# A two-helix minibinder against holo-[acyl-carrier-protein] synthase

Holo-[acyl-carrier-protein] synthase is the enzyme that attaches a phosphopantetheine arm to acyl carrier protein. The version targeted here came from Betaproteobacteria. The site lay mostly on β-strands, one stretch at the N-terminus and another toward the C-terminus, and a 70-residue binder lay against them with two helices.

Target sequence: MIYGVGTDIIQIARVQGVMERTNGRFAEKVLGPDELAKYHARKARSEKRGLAFLSTRFAAKEAFSKAIGLGMRWPMTWRAMELMNLPSGEPTPICHGELAAWLAERGLSVRVSVSDEHDFAVAFAIAERAGGAASQPTAL

Starting binder: NDEEKEEAIKSFERAFNPMTRAFFRKASKVDDDEEKERLGKAFQKAANKLARDFMRTVREIEEEDDDDDQ

Structure prediction before any mutation:
């Protein structure tokens, strides 16, 4: 069962502007620890590669938040989901803490795709509910 | 079923991915910042509509399957 879908687009120049105004702290707000390590490795090659990486993750987290129906409301936070690449290069959302529990309770898995070119980053996410998932305990 | 769900996902990708590629091609030819912003907003609106229409179609298919009593 398809639970939801989300899309997002961001201008890389807007991300660059926020990074400049925050002296780089924006990346720490948006990226989890493993993502932040990847960001710094990309930035070491060029500022443009770092900004593209950050922009794709920002768009991915927005799209993900829409696909699960929460937006950026608890338990969905910027760092609660990290988009990491498998060895094949396929991006995979890794969810933590309360968000991971929230998704498991609902039997949800999410696919995420990102792409970027020159001026923009684009993402989509598709949330799927496993067939025959166990019912949640009845709330009091 | 899993096959119908996977076909639905592929159908969305077949619509979204070419739209994104066409957008990137158009945007790469534009230097004006105001025009870039307009293009980005137009793309976001089209992407949101595609997502909404896709979910409506999927829900209609699922509801028809649930209504089969025979």
């Amino acid at each position: 069962m398809i639970y939801g879908v989300g899309t997002d687009i961001i201008q890389i120049a807007r991300v660059q502007g926020v990074m400049e105004r925050t002296n780089g702290r924006f990346a720490e707000k948006v990226l989890g620890p493993d993502e932040l390590a990847k960001y710094h490795a990309r930035k070491a090659r060029s500022e443009k590669r770092g900004l593209a990486f950050l922009s794709t993750r920002f768009a991915a987290k927005e799209a993900f938040s829409k696909a699960i129906g929460l937006g950026m409301r608890w338990p969905m936070t910027w760092r609660a989901m990290e988009l990491m690449n498998l060895p094949s290069g396929e991006p995979t959302p890794i969810c933590h803490g309360e968000l991971a529990a929230w998704l498991a309770e609902r039997g949800l898995s999410v696919r995420v795709s990102v792409s970027d070119e020159h001026d923009f980053a684009v993402a989509f996410a598709i949330a799927e509910r496993a067939g025959g998932a166990a019912s949640q305990p009845t709330a009091l | 079923n899993d096959e119908e769900k996977e076909e639905a996902i592929k159908s969305f990708e077949r619509a979204f991915n070419p739209m994104t590629r066409a957008f990137f091609r158009k945007a790469s030819k534009v230097d004006d910042d105001e025009e870039k912003e307009r293009l980005g907003k137009a793309f976001q609106k089209a992407a949101n509509k595609l997502a909404r229409d896709f979910m409506r179609t999927v829900r209609e298919i699922e509801e028809e399957d649930d209504d089969d009593d025979q």

All structures and binding effects described here were computed, not measured. In each round, a script mutated the best design so far, the incumbent, and the variant was compared with it.

## Helix 1 and the strand surface

Round 1 changed the binder's Ile9 to His and Lys36 to Tyr, and predicted affinity was lower. Ile9 had rested against the target's Ile2, Arg111 and Ile126, while Lys36, on helix 2, had formed a salt bridge with target Asp119. The variant could not be placed reliably, so its contacts were unknown. Losing either a hydrophobic contact or a charge pair could have mattered.

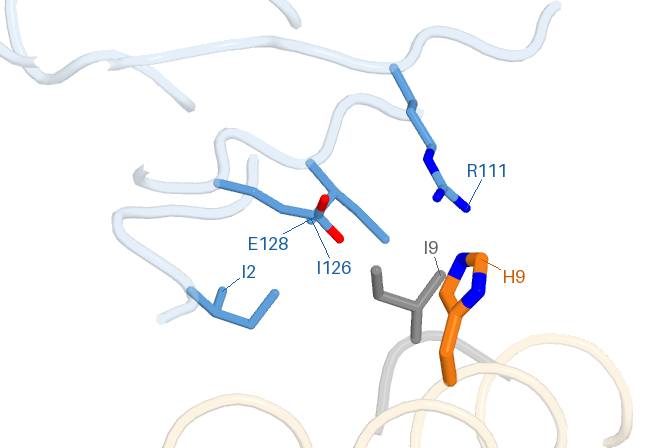
Binder Ile9 to His near target Ile2, Arg111, Ile126 and Glu128, with the old side chain gray, the new one orange and target residues blue. Only one of the repeated predictions is pictured each time, with dashes for its possible hydrogen bonds; the text follows the consensus of the predictions, so the two can differ.

In round 2, binder Phe16 to Leu was predicted to impair binding. The phenyl ring had covered the target's Thr7, Val122 and Phe124, and the leucine variant gave no trustworthy model of the complex. A flat ring may suit this patch better than a branched aliphatic group.

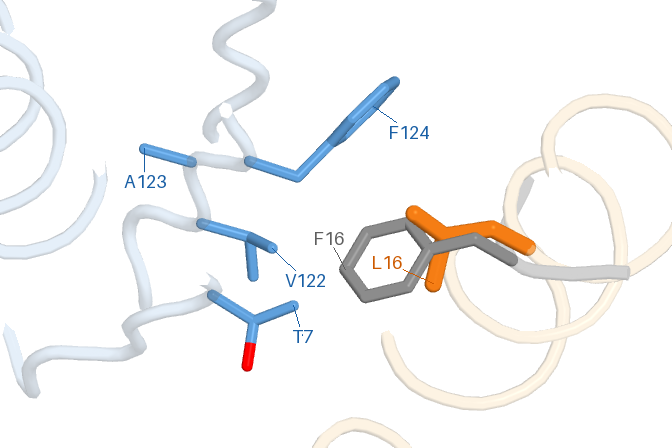
Binder Phe16 to Leu beside target Thr7, Val122, Ala123 and Phe124.

Binder Ile9 to Val, in round 3, was predicted to be tolerated. One carbon shorter, valine still reached target Ile2 but no longer touched Arg111 or Ile126, which suggested that those two contacts contributed little. With nothing gained, the starting design remained the incumbent.

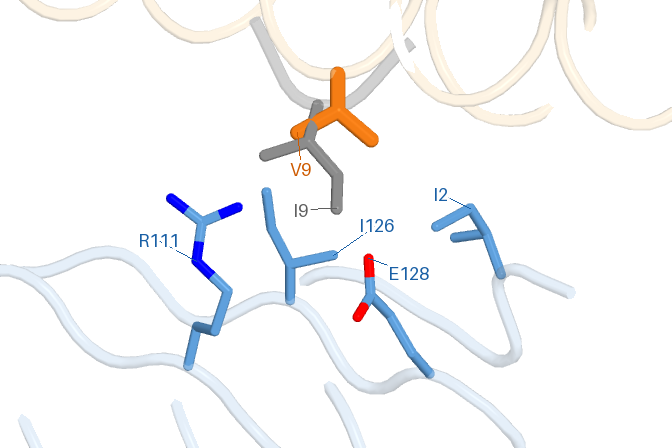
Binder Ile9 to Val with target Ile2, Arg111, Ile126 and Glu128.

Round 4 replaced binder Phe23 with Leu and was predicted to improve binding. Phenylalanine had touched the target's Ile9 and Phe120, whereas leucine kept only Phe120. Binder Gln44 also lost its hydrogen bond to the backbone of target Ile9. These losses did not explain the gain, though a smaller hydrophobic side chain may have fitted more easily. Leu23 was carried forward.

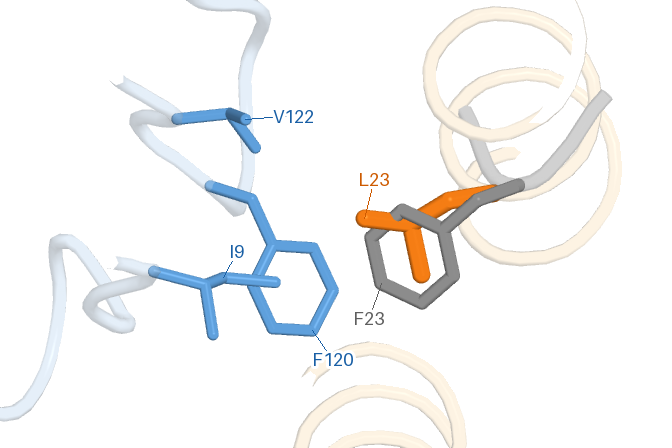
Binder Phe23 to Leu next to target Ile9, Phe120 and Val122.

Round 5 tried binder Phe16 to His, and predicted affinity was essentially unchanged. Histidine stayed against the target's Thr7 and Phe124 while giving up Val122. Set beside the leucine result, this suggested that a planar ring mattered more here than hydrophobicity alone. The incumbent kept Phe16.

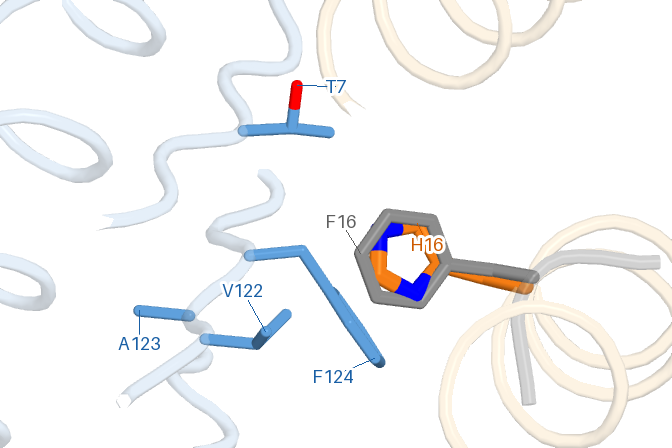
Binder Phe16 to His among target Thr7, Val122, Ala123 and Phe124.

## The two ends of the interface

Binder Lys5 to Arg was predicted to be advantageous in round 6. In the incumbent, lysine had only grazed target Met1, while arginine settled against it. Both carry a positive charge, so the benefit plausibly came from arginine's longer reach and broad guanidinium group. This variant became the incumbent.

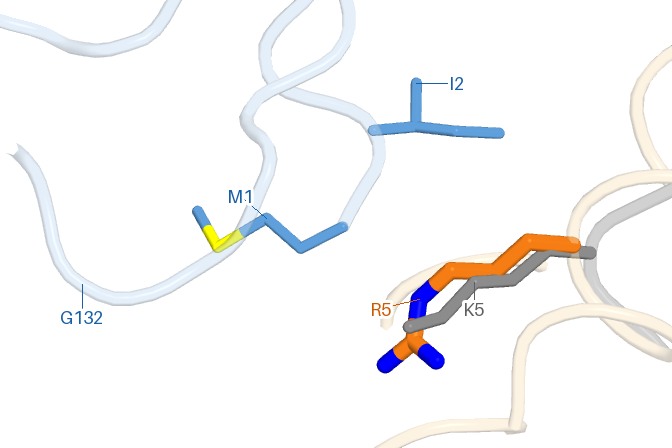
Binder Lys5 to Arg near target Met1, Ile2 and Gly132.

Round 7 combined binder Arg5 to Met with Lys36 to Tyr, and predicted affinity was far lower. Arg5 had leaned on target Met1, and Lys36 had paired with target Asp119 at the opposite end of the site. No dependable binding arrangement emerged. Two positive charges disappeared at once, and this round could not divide the cost between them.

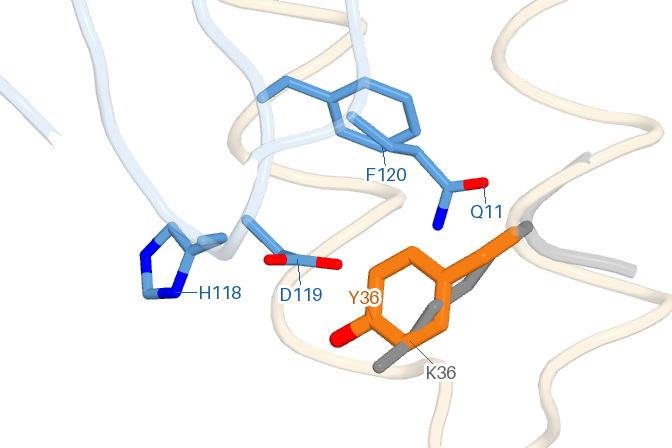
Binder Lys36 to Tyr with target Gln11, His118, Asp119 and Phe120.

Binder Phe12 to Met and Phe24 to Leu, made together in round 8, were predicted to be severely damaging. Phe12 had contacted the target's Val5 and Phe124, and Phe24 had spanned Ser115, Asp116, Glu117 and Val122. The variant's placement was too uncertain to interpret. Both replacements were hydrophobic, so ring shape or size probably mattered in at least one position.

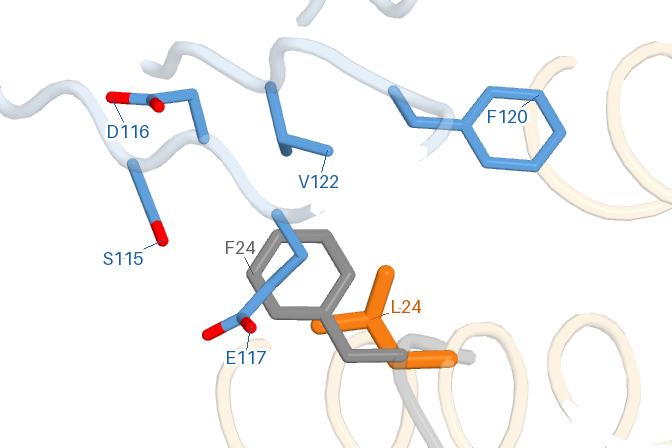
Binder Phe24 to Leu beside target Ser115, Asp116, Glu117, Phe120 and Val122.

In round 9, binder Lys36 to Met lowered predicted affinity. Methionine resembles lysine in length but has no charge, and it exchanged the salt bridge to target Asp119 for contact with Phe120. Binder Leu23 also picked up target Ile9, and binder Ser28 met target His118. The added packing apparently could not make up for the missing charge pair.

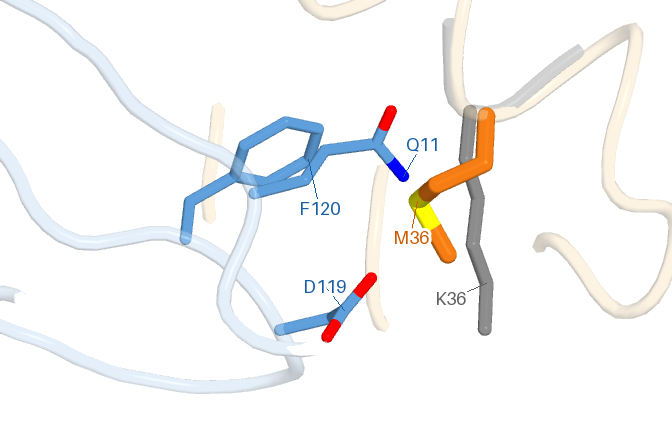
Binder Lys36 to Met near target Gln11, Asp119 and Phe120.

## The middle of the sheet

Round 10 paired binder Phe16 to His with Ala51 to Asn, and predicted affinity was higher. His16 kept the contact with target Phe124, dropped Val122 and made a hydrogen bond to Thr7. Ala51 had scarcely reached target Val5, but Asn51 lay against it and also hydrogen-bonded to Thr7. Elsewhere, binder Gln44 gained a hydrogen bond to the Thr7 backbone, and Leu23 touched target Ile9.

Polar partners seemed to suit this threonine, whose hydroxyl can both donate and accept hydrogen bonds. His16 alone had been neutral in an earlier incumbent, which hinted at a role for Asn51 or for the pairing, but Asn51 was never introduced by itself. Both mutations were kept.

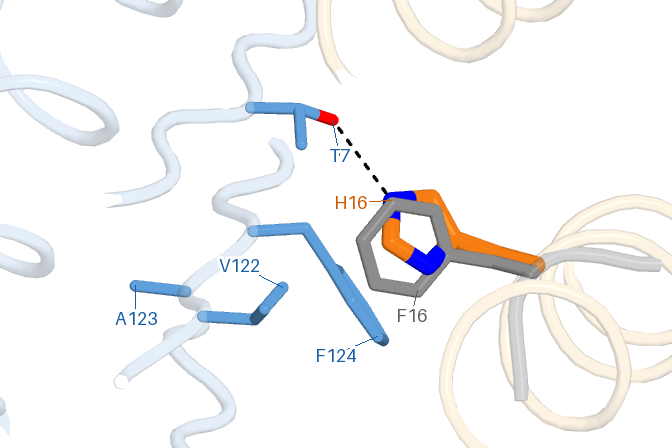
Binder Phe16 to His against target Thr7, Val122, Ala123 and Phe124.

Round 11, binder Glu13 to Lys with Ala47 to Thr, was predicted to impair binding. Each position kept its partner, target Phe124 for residue 13 and target Thr7 for residue 47. Binder Arg5 gained a salt bridge with target Glu128 and binder Ile9 touched target Arg111, but Gln44 lost its hydrogen bond to the backbone of target Ile9. Threonine might have crowded the neighboring hydrogen bonds, though the charge reversal could equally have been responsible.

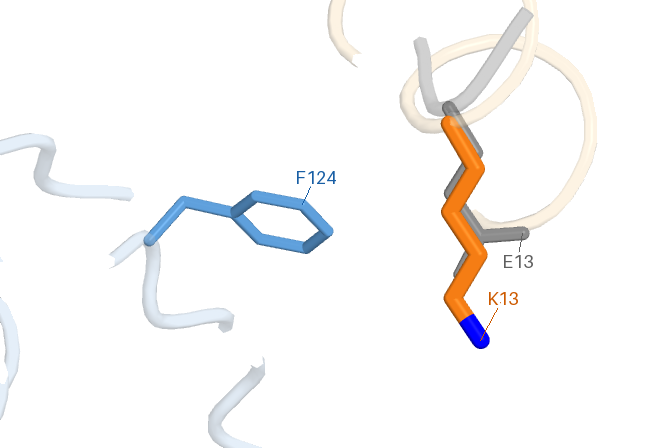
Binder Glu13 to Lys next to target Phe124.

Round 12 returned binder Asn51 to Ala and changed Met55 to Gln, and predicted affinity fell sharply. Alanine gave up the hydrogen bond to target Thr7 and hardly reached Val5. Met55 had extended across the target's Ile2, Gly4 and Val5, whereas glutamine retained only Val5. Binder Leu23 also lost target Ile9. A polar amide is probably a poor cover for that nonpolar stretch, but either mutation could have contributed.

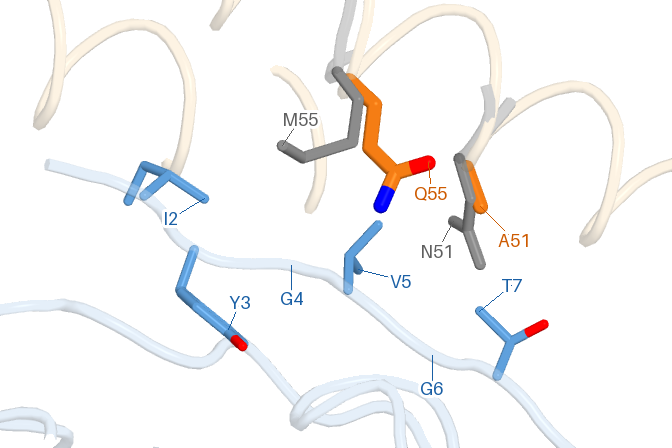
Binder Met55 to Gln and Asn51 to Ala along target Ile2, Tyr3, Gly4, Val5, Gly6 and Thr7.

## The N-terminal edge and the Asp119 loop

Binder Arg5 to Met, alone in round 13, was predicted to be strongly damaging. Arginine now rested on target Ile2, and methionine did the same. Binder Glu6 even moved away from the like-charged target Glu128, so the contacts did not account for the drop. Arginine may have offered a longer-range attraction to Glu128, with which it paired in some other variants.

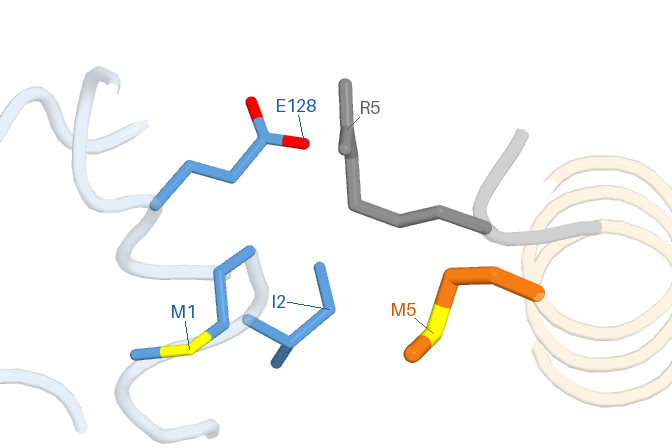
Binder Arg5 to Met with target Met1, Ile2 and Glu128.

In round 14, binder Leu23 to Pro with Glu37 to Ile gave a much lower predicted affinity. Leu23 had contacted the target's Ile9 and Phe120, while Glu37 had only brushed Gln11. The variant's position on the target was unresolved. Proline lacks the backbone NH that a helix needs, making it the likelier cause, although the two mutations were not separated.

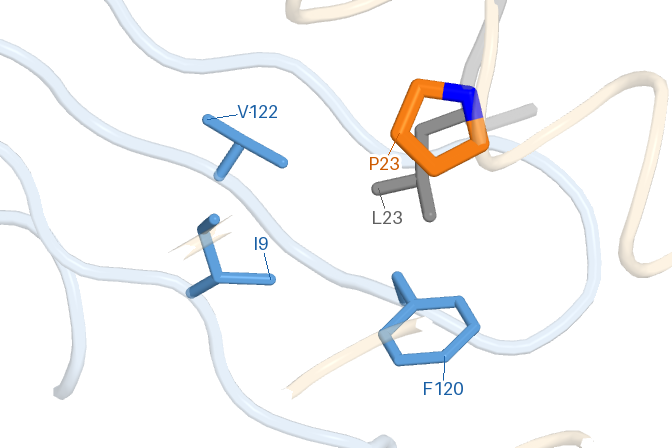
Binder Leu23 to Pro beside target Ile9, Phe120 and Val122.

Binder Lys36 to Asn was predicted to impair binding heavily in round 15. Like methionine, asparagine touched target Phe120 and lost the salt bridge with Asp119. New contacts elsewhere, from binder Arg5 to target Glu128, His16 to Thr7 and Ser28 to His118, did not compensate. With polar and nonpolar replacements both faring worse, positive charge on a long side chain looked like the important feature.

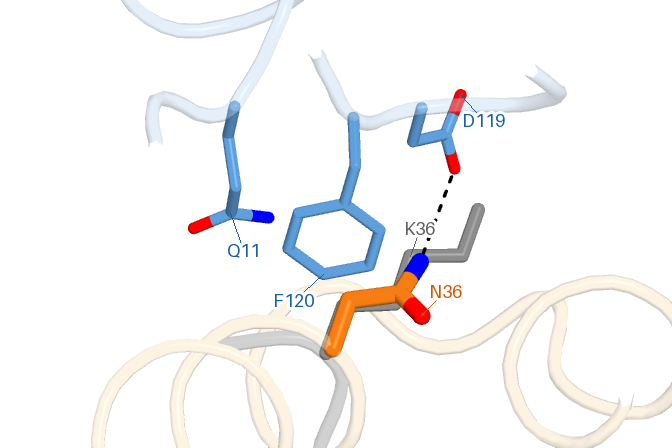
Binder Lys36 to Asn near target Gln11, Asp119 and Phe120.

Round 16 changed binder Phe24 to Arg, which was predicted to be highly damaging. Arginine formed a salt bridge with target Glu117 but gave up the ring's broad packing across Ser115, Asp116, Glu117 and Val122. Binder Thr20, Leu23 and Ala27 also lost their contacts with the target's Val122, Ile9 and Phe120, respectively. Other new interactions, including binder Arg5 pairing with target Glu128, came with Arg5 approaching the like-charged Arg111. The phenyl ring had apparently helped seat this whole part of helix 1.

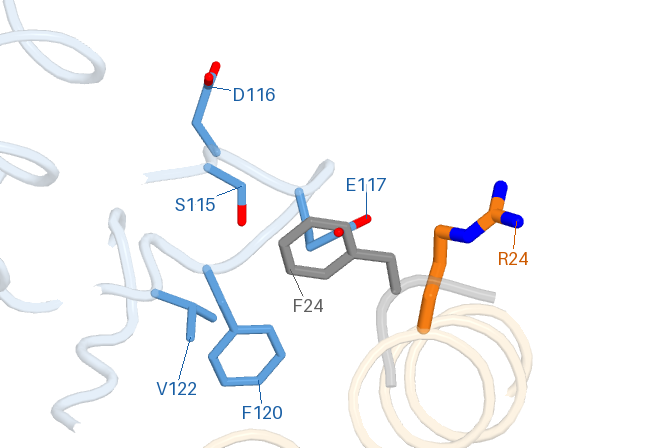
Binder Phe24 to Arg among target Ser115, Asp116, Glu117, Phe120 and Val122.

## The assembled interface

The best design was the incumbent from round 10, carrying Lys5 to Arg, Phe16 to His, Phe23 to Leu and Ala51 to Asn. Its interface was modelled with confidence, and it was predicted to bind far better than the starting design.

Final binder: NDEEREEAIKSFERAHNPMTRALFRKASKVDDDEEKERLGKAFQKAANKLNRDFMRTVREIEEEDDDDDQ

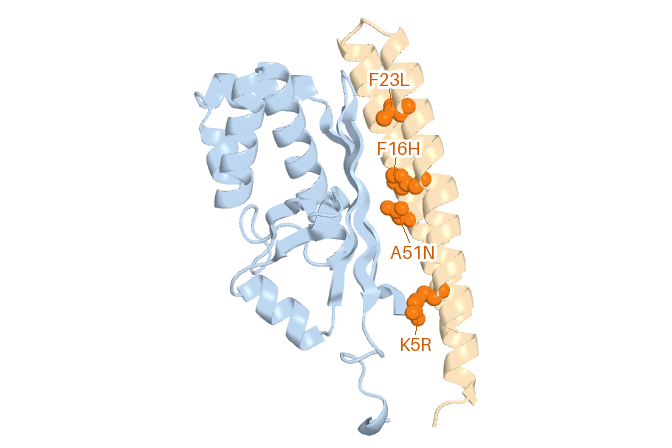
The final complex, with the target pale blue, the binder pale orange and side chains that differ from the start as orange spheres.

The predictions favored a largely hydrophobic face with a polar center and a positive residue at each end. On the binder, those ends were Arg5, near target Ile2, and Lys36, paired with target Asp119. At the center, His16, Gln44 and Asn51 all hydrogen-bonded to target Thr7, and position 16 did better with a flat ring than with leucine.

For packing, the models favored phenylalanine at binder position 24, across target Ser115 to Glu117 and Val122, and leucine over phenylalanine at 23, beside target Ile9 and Phe120. Either isoleucine or valine served at binder position 9, against target Ile2. Binder Phe12 and Met55 also looked worth keeping, although they were only changed in double mutants.

The clearest changes to avoid were removing the charge at binder position 5 or 36 and trading Phe24's broad packing for a salt bridge. Proline within helix 1 was suspect too. Added contacts alone were a poor guide, since several variants gained them and still had lower predicted affinity.